# Substitutions in a minibinder against an ASCH domain-containing protein

A loop tyrosine, set between a nearby lysine and an arginine, was the landmark of this site on an ASCH domain-containing protein from Bacteroidota. The structures and binding effects below were all computed, so they are plausible estimates rather than measurements.

Target: MKEKKIKTYVITLSKTFMKGHPKEGQPTNFREKFLNGEKIHTIRGNYELWAKRIKEVQEGKAILSVRDWSEKAYRSPQVIIKDLTANDKIGCQKLTFENGKFEAQFVDGNYSYTVLETPAKNDGLSFDDFKAWFKAYPLTKPMAIIQFTGFRY

Starting 92-residue minibinder: QSIEELDDFAEDVAGYFDPGFNPDPTEDDEDDDDEQVAWGLSEAVVRRAERRLRELERMWARMSPEDRRRSARLMRNIRRFVRVLRRLVDRQ

Predicted complex (target, then binder):
Amino acid sequence: MKEKKIKTYVITLSKTFMKGHPKEGQPTNFREKFLNGEKIHTIRGNYELWAKRIKEVQEGKAILSVRDWSEKAYRSPQVIIKDLTANDKIGCQKLTFENGKFEAQFVDGNYSYTVLETPAKNDGLSFDDFKAWFKAYPLTKPMAIIQFTGFRY
Amino acid sequence: QSIEELDDFAEDVAGYFDPGFNPDPTEDDEDDDDEQVAWGLSEAVVRRAERRLRELERMWARMSPEDRRRSARLMRNIRRFVRVLRRLVDRQ
């Protein structure tokens, strides 16, 4: 058996706010925000998996394909918004919450004390929408900040 | 209407996963299914999802050929969602 020469890992941007969010069903506008440089990262729940995948992209062994659904989610084809490679200087940083508290955010072990709203803005969300988005997560496990650019916290 | 039931179920089960979970896997994504993250899972939740899936499979089989074609991707992705939920709850 032969491995593929270049692997593709997909990040699908949500077009609408998720079930259970106060804005459920409303547009996020993540595509526009990603393309205009407002949304410079996304956050996922499995840090170990994404750190591994992003390392492979950084090494030139994979690409990170940022997509959204062409129409209704899960029913329509996904559309490539942009494929990111090692040349885009993407990264993965570890997001943790001390004692599961949303306000106690650490990125790569450093407390984000100066601007709690900055991760929300960089994720393309208002602070309130970002906070509500995280209510669904058990903030006791490390999350991955997948950086679409060279920006680092 | 019938496709809408599929849509509704897909959104319900997707809510257990990390946002942006990609149900259209590459071959490598199947190897990583056990590393996916889902919350609020119990045996009861997964059994309910599996039961609903069986109902939807029967409904889908009775749909017109055109409606089946239009929803084939959705049906495939629903099957994968439920399969991954089962794997995750079995690992708890």

That tyrosine, target Tyr74, met binder Ala14 from helix 1, Pro23 from a long acidic loop, and Leu74, Asn77 and Phe81 from helix 3. Binder carboxylates paired with target Lys19, Lys52, Arg53, Lys72 and Arg75.

## p.Gln36Phe

Introducing p.Gln36Phe loosened predicted binding. The binder's loop glutamine had only grazed target Asn46 and Leu49, and the mutant could not be placed reliably, so the contacts offered no explanation. The start remained the working design.

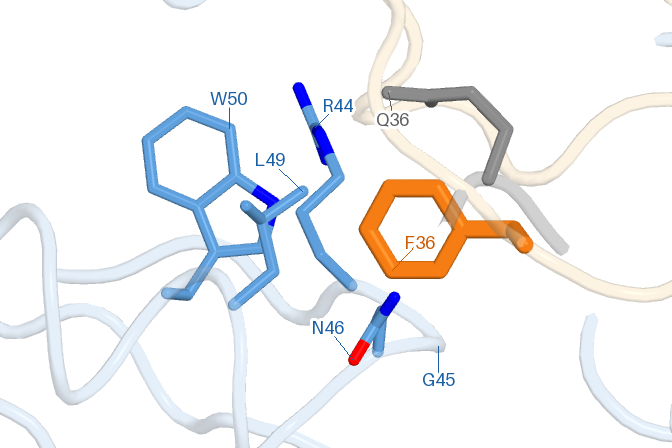
Binder p.Gln36Phe laid onto the earlier pose near target Asn46 and Leu49, with the old side chain gray, the new orange and target residues blue. In every panel, a dashed line is a polar contact in that particular model; the discussion ignores those that don't recur across predictions.

## p.Ala38Leu + p.Trp39Pro + p.Phe81Met

After p.Ala38Leu + p.Trp39Pro + p.Phe81Met, the binder gained predicted affinity. In its loop, Leu38 reached target Tyr137, whereas alanine had lacked a stable partner. Pro39 kept the tryptophan's contact with target Pro138 but not Tyr137, and Met81 in helix 3 lay against target Tyr74 as phenylalanine had. The loop may have fitted this nonpolar patch better, though no substitution could be credited alone. All three were carried forward.

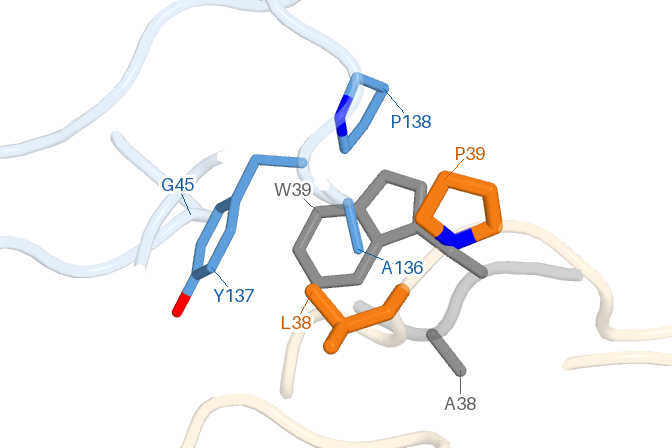
Binder p.Ala38Leu + p.Trp39Pro beside target Ala136, Tyr137 and Pro138.

## p.Asp12Tyr

With p.Asp12Tyr, the modelled grip was far worse. Asp12 in binder helix 1 had formed a salt bridge with target Lys19, which a bulky, neutral tyrosine presumably could not replace. The mutant had no dependable pose and was dropped.

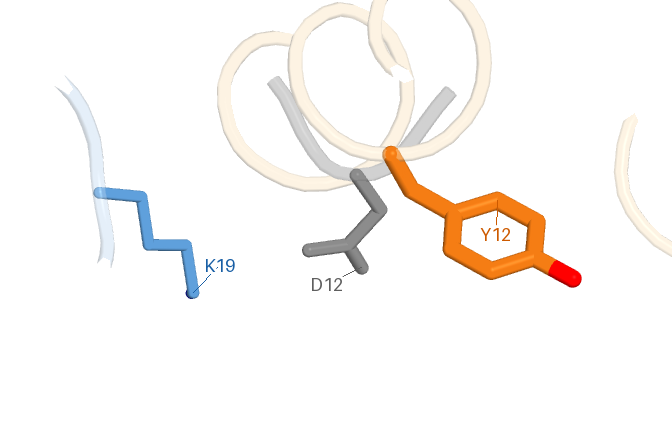
Binder p.Asp12Tyr beside target Lys19.

## p.Asp7Glu

The p.Asp7Glu mutant was predicted to bind worse than the working design. On binder helix 1, glutamate preserved the salt bridge to target Arg75 but gave up the aspartate's packing against target Lys72. The extra methylene probably spoiled a close fit, and Asp7 stayed.

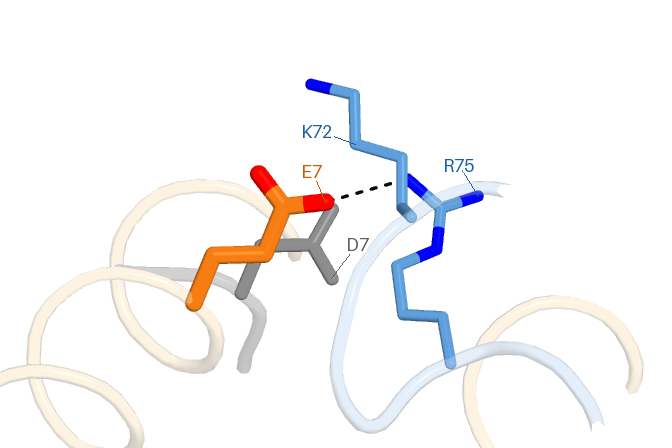
Binder p.Asp7Glu with target Lys72 and Arg75.

## p.Gln36Phe in the new background

This time p.Gln36Phe was likely an improvement in computed binding. Binder Gln36 had rested on target Gly45 and Asn46, whereas the ring covered Gly45, Tyr137 and Pro138. Binder Asp31 also picked up target Leu49.

Since the same substitution had hurt earlier, its value depended on the background. Perhaps exchanging the large binder Trp39 for proline had left room for another aromatic ring on that patch. Phe36 joined the working design.

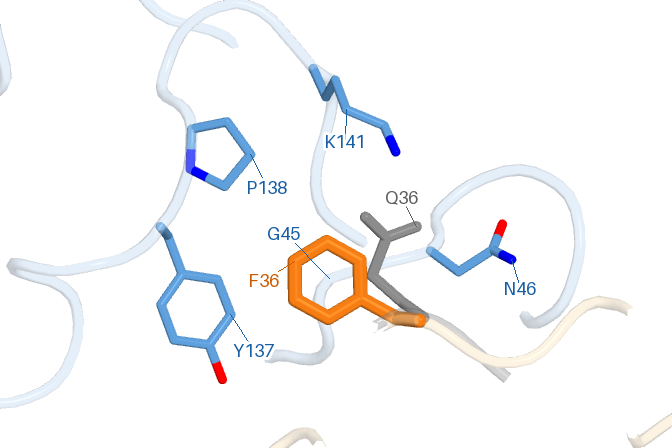
Binder p.Gln36Phe with target Gly45, Asn46, Tyr137 and Pro138.

## p.Asp7Asn

As I read the prediction, p.Asp7Asn was a large loss for binding. Asparagine matched the binder aspartate in size but lacked the charge that had paired with target Arg75, and no convincing pose emerged. Together with the glutamate result, this suggested that both charge and short reach mattered. Asp7 was retained.

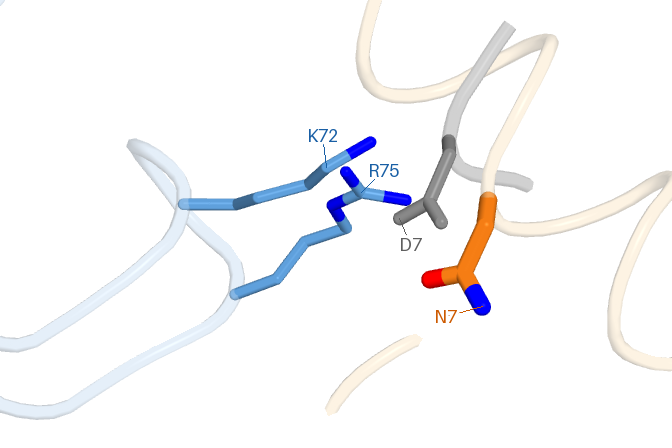
Binder p.Asp7Asn with target Lys72 and Arg75.

## p.Glu35Asn + p.Phe36Tyr + p.Leu38Val

Introducing p.Glu35Asn + p.Phe36Tyr + p.Leu38Val made predicted binding much looser. In the binder loop, Asn35 traded a salt bridge with target Arg53 for contact with Leu49. Tyr36 left target Gly45, Tyr137 and Pro138 and merely brushed Asn46, while the shorter Val38 lost target Ala136 and Tyr137. The pose shifted, possibly because this nonpolar anchor had gone, but the individual effects could not be separated. None was kept.

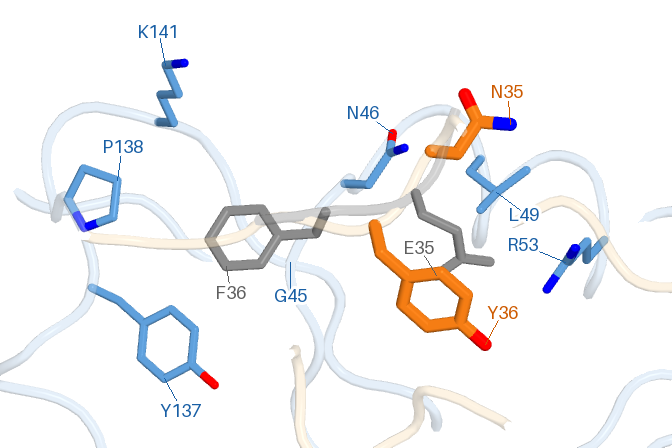
Binder p.Glu35Asn + p.Phe36Tyr near target Asn46, Leu49, Arg53 and Tyr137.

## p.Asn22Gly + p.Arg73Lys + p.Met81Ser

After p.Asn22Gly + p.Arg73Lys + p.Met81Ser, expected affinity fell far below the working design's. Binder loop residue Asn22 had touched target Val10 and hydrogen-bonded to Gln78. In helix 3, Arg73 had lain along target Arg75, Ser76 and Pro77, and Met81 had skimmed Tyr74. Shrinking all three plausibly removed too much contact surface, though without a trustworthy pose the cause stayed open. The set was discarded.

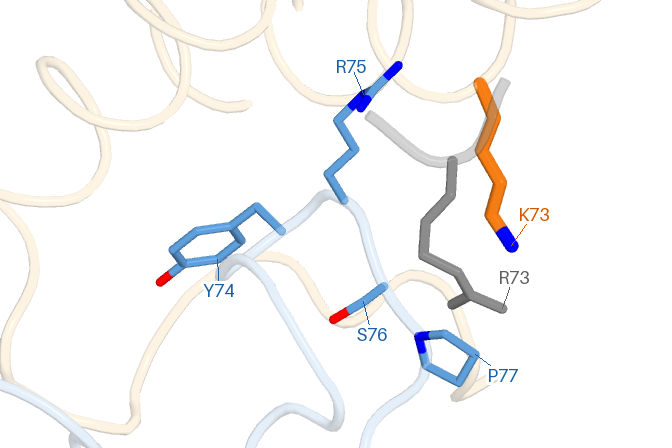
Binder p.Arg73Lys beside target Arg75, Ser76 and Pro77.

## p.Asp18Glu

With p.Asp18Glu, the binder gripped better in the model. Like aspartate, the loop glutamate lay against target Arg44 and Tyr137 and hydrogen-bonded to Tyr137 and the Gly45 backbone. Elsewhere, binder Glu11 and Glu35 lost salt bridges to target Lys72 and Arg53, respectively, so the contacts did not explain the gain. A longer arm may have made the same bonds with less strain. Glu18 was carried forward.

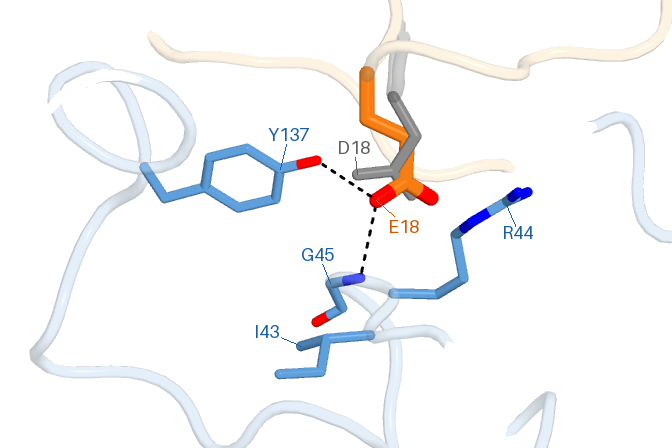
Binder p.Asp18Glu with target Arg44, Gly45 and Tyr137.

## p.Pro19Ile

The p.Pro19Ile mutant was computed to bind far worse. The binder's loop proline had nestled against target Met18, Trp133 and Tyr137, and isoleucine gave no reliable placement. Hydrophobicity alone apparently could not stand in for a compact ring that also restrains the backbone. Pro19 stayed.

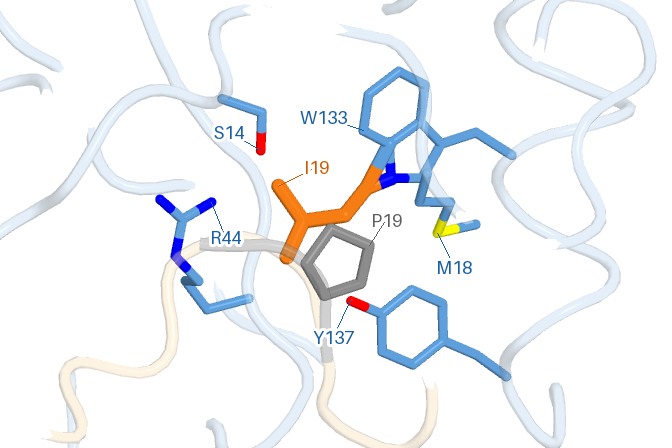
Binder p.Pro19Ile among target Met18, Trp133 and Tyr137.

## p.Leu74Lys

The substitution p.Leu74Lys was likely a major setback for predicted binding. Leucine in binder helix 3 had contacted target Tyr74 and Arg75, but lysine kept only Arg75. Losing the aromatic contact and bringing a positive charge near arginine probably outweighed a new salt bridge from binder Glu11 to that same arginine. The leucine was retained.

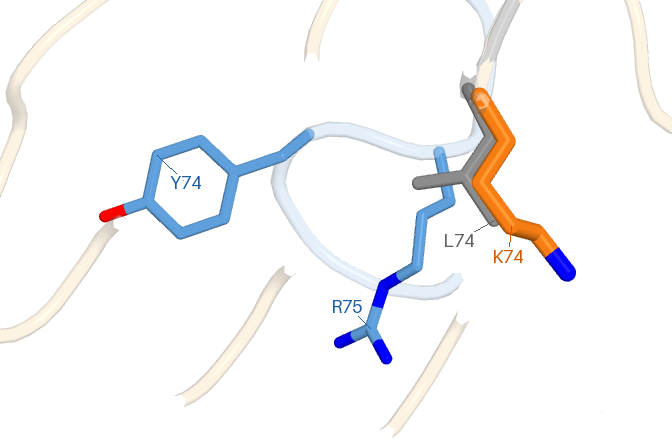
Binder p.Leu74Lys beside target Tyr74 and Arg75.

## p.Arg73Gln

To my eye, p.Arg73Gln was a heavy loss for modelled binding. On binder helix 3, glutamine still met target Arg75 and Ser76 and added a hydrogen bond to the Ser76 backbone, but no longer reached Pro77. Binder Asn22 and Asp24 also lost their packing against target Val10 and Trp69. Arginine's long, flat-ended side chain seemed worth more than the new bond, and it stayed.

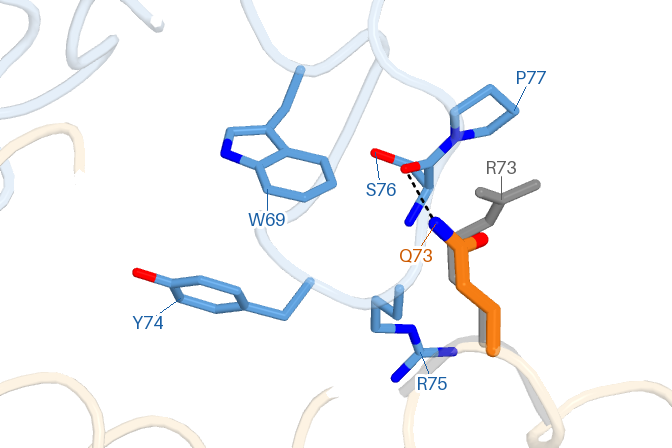
Binder p.Arg73Gln with target Arg75, Ser76 and Pro77.

## p.Phe21Tyr + p.Asn22Tyr + p.Pro39Leu

Introducing p.Phe21Tyr + p.Asn22Tyr + p.Pro39Leu greatly loosened predicted binding. In the binder loop, position 21 remained marginal, while Leu39 added contacts with target Ala136 and Tyr137, including a backbone hydrogen bond to Ala136. Tyr22 left target Val10 to lean on Trp69 and Gln78, and the hydrogen bonds from binder positions 22 and 24 to Gln78 disappeared. That polar loss may have dominated, though no mutant isolated it. The working design was unchanged.

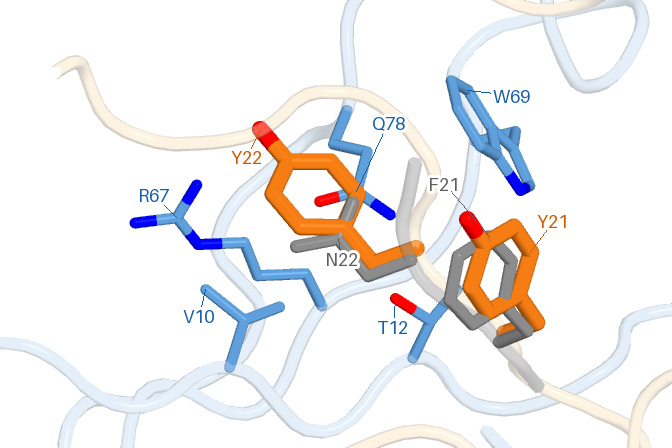
Binder p.Phe21Tyr + p.Asn22Tyr near target Val10, Trp69 and Gln78.

## p.Gly20Lys

After p.Gly20Lys, computed affinity dropped sharply. The backbone of this binder loop glycine had hydrogen-bonded to target Ser14 and Arg44, an approach that probably left little room for a side chain, especially a positive one beside arginine. The mutant found no credible pose and was set aside.

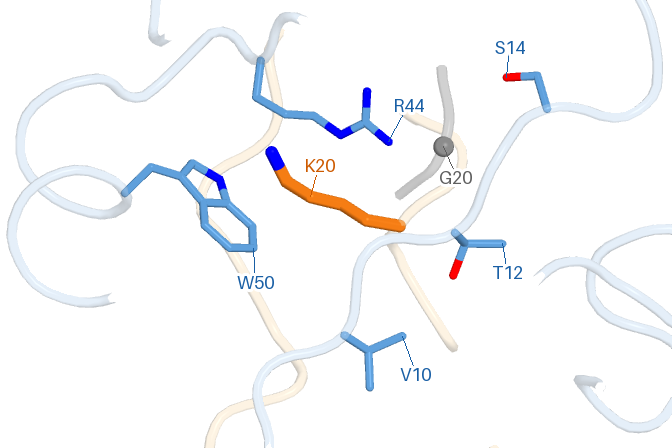
Binder p.Gly20Lys near target Ser14 and Arg44.

## p.Pro23Ala + p.Leu38Ala + p.Asn77His

With p.Pro23Ala + p.Leu38Ala + p.Asn77His, the predicted grip was far weaker. In the binder loop, Pro23 had sat against target Trp69 and Tyr74, and Leu38 against target Ala136 and Tyr137. Asn77 in helix 3 had hydrogen-bonded to the target Tyr74 backbone. Lost packing or a disrupted bond could each have contributed, but the mutant's pose was too uncertain to tell. It was not kept.

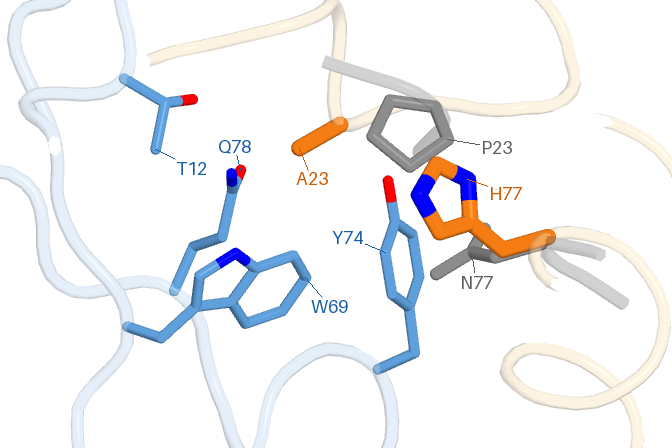
Binder p.Pro23Ala + p.Asn77His near target Trp69 and Tyr74.

## The final design

The best design carried p.Asp18Glu + p.Gln36Phe + p.Ala38Leu + p.Trp39Pro + p.Phe81Met. It had a confidently modelled interface and was predicted to bind far better than the start.

Final sequence: QSIEELDDFAEDVAGYFEPGFNPDPTEDDEDDDDEFVLPGLSEAVVRRAERRLRELERMWARMSPEDRRRSARLMRNIRRMVRVLRRLVDRQ

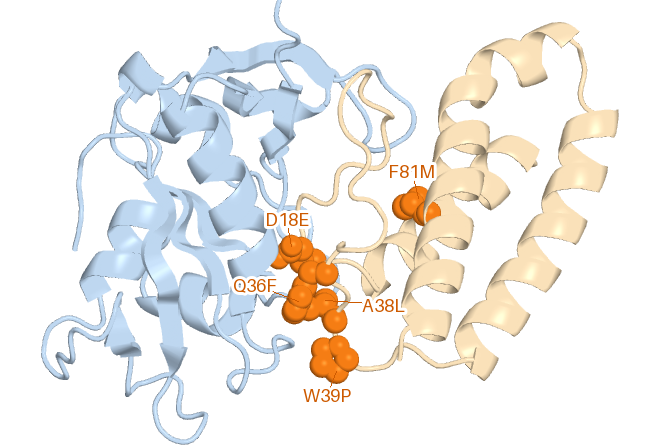
The whole final complex, with the target pale blue, the binder pale orange and side chains that differ from the start as orange spheres.

## What the target wanted

The predictions favored nonpolar cover for two target patches. Around target Tyr137 and Pro138, that meant binder Pro19 and Phe36, the latter helping only in the background of Leu38, Pro39 and Met81. Around target Tyr74, it meant binder Ala14, Pro23 and Leu74, with Asn77 bonding to the backbone and Arg73 reaching target Pro77.

They also favored binder acids of particular lengths, aspartate at 7 and glutamate at 18, along with Asp12 facing target Lys19. Glycine suited binder position 20 and, less certainly, asparagine suited 22. They disfavored neutralizing binder Asp7 or Asp12, putting lysine at 20 or 74, replacing Pro19 with a branched side chain, or shortening Arg73.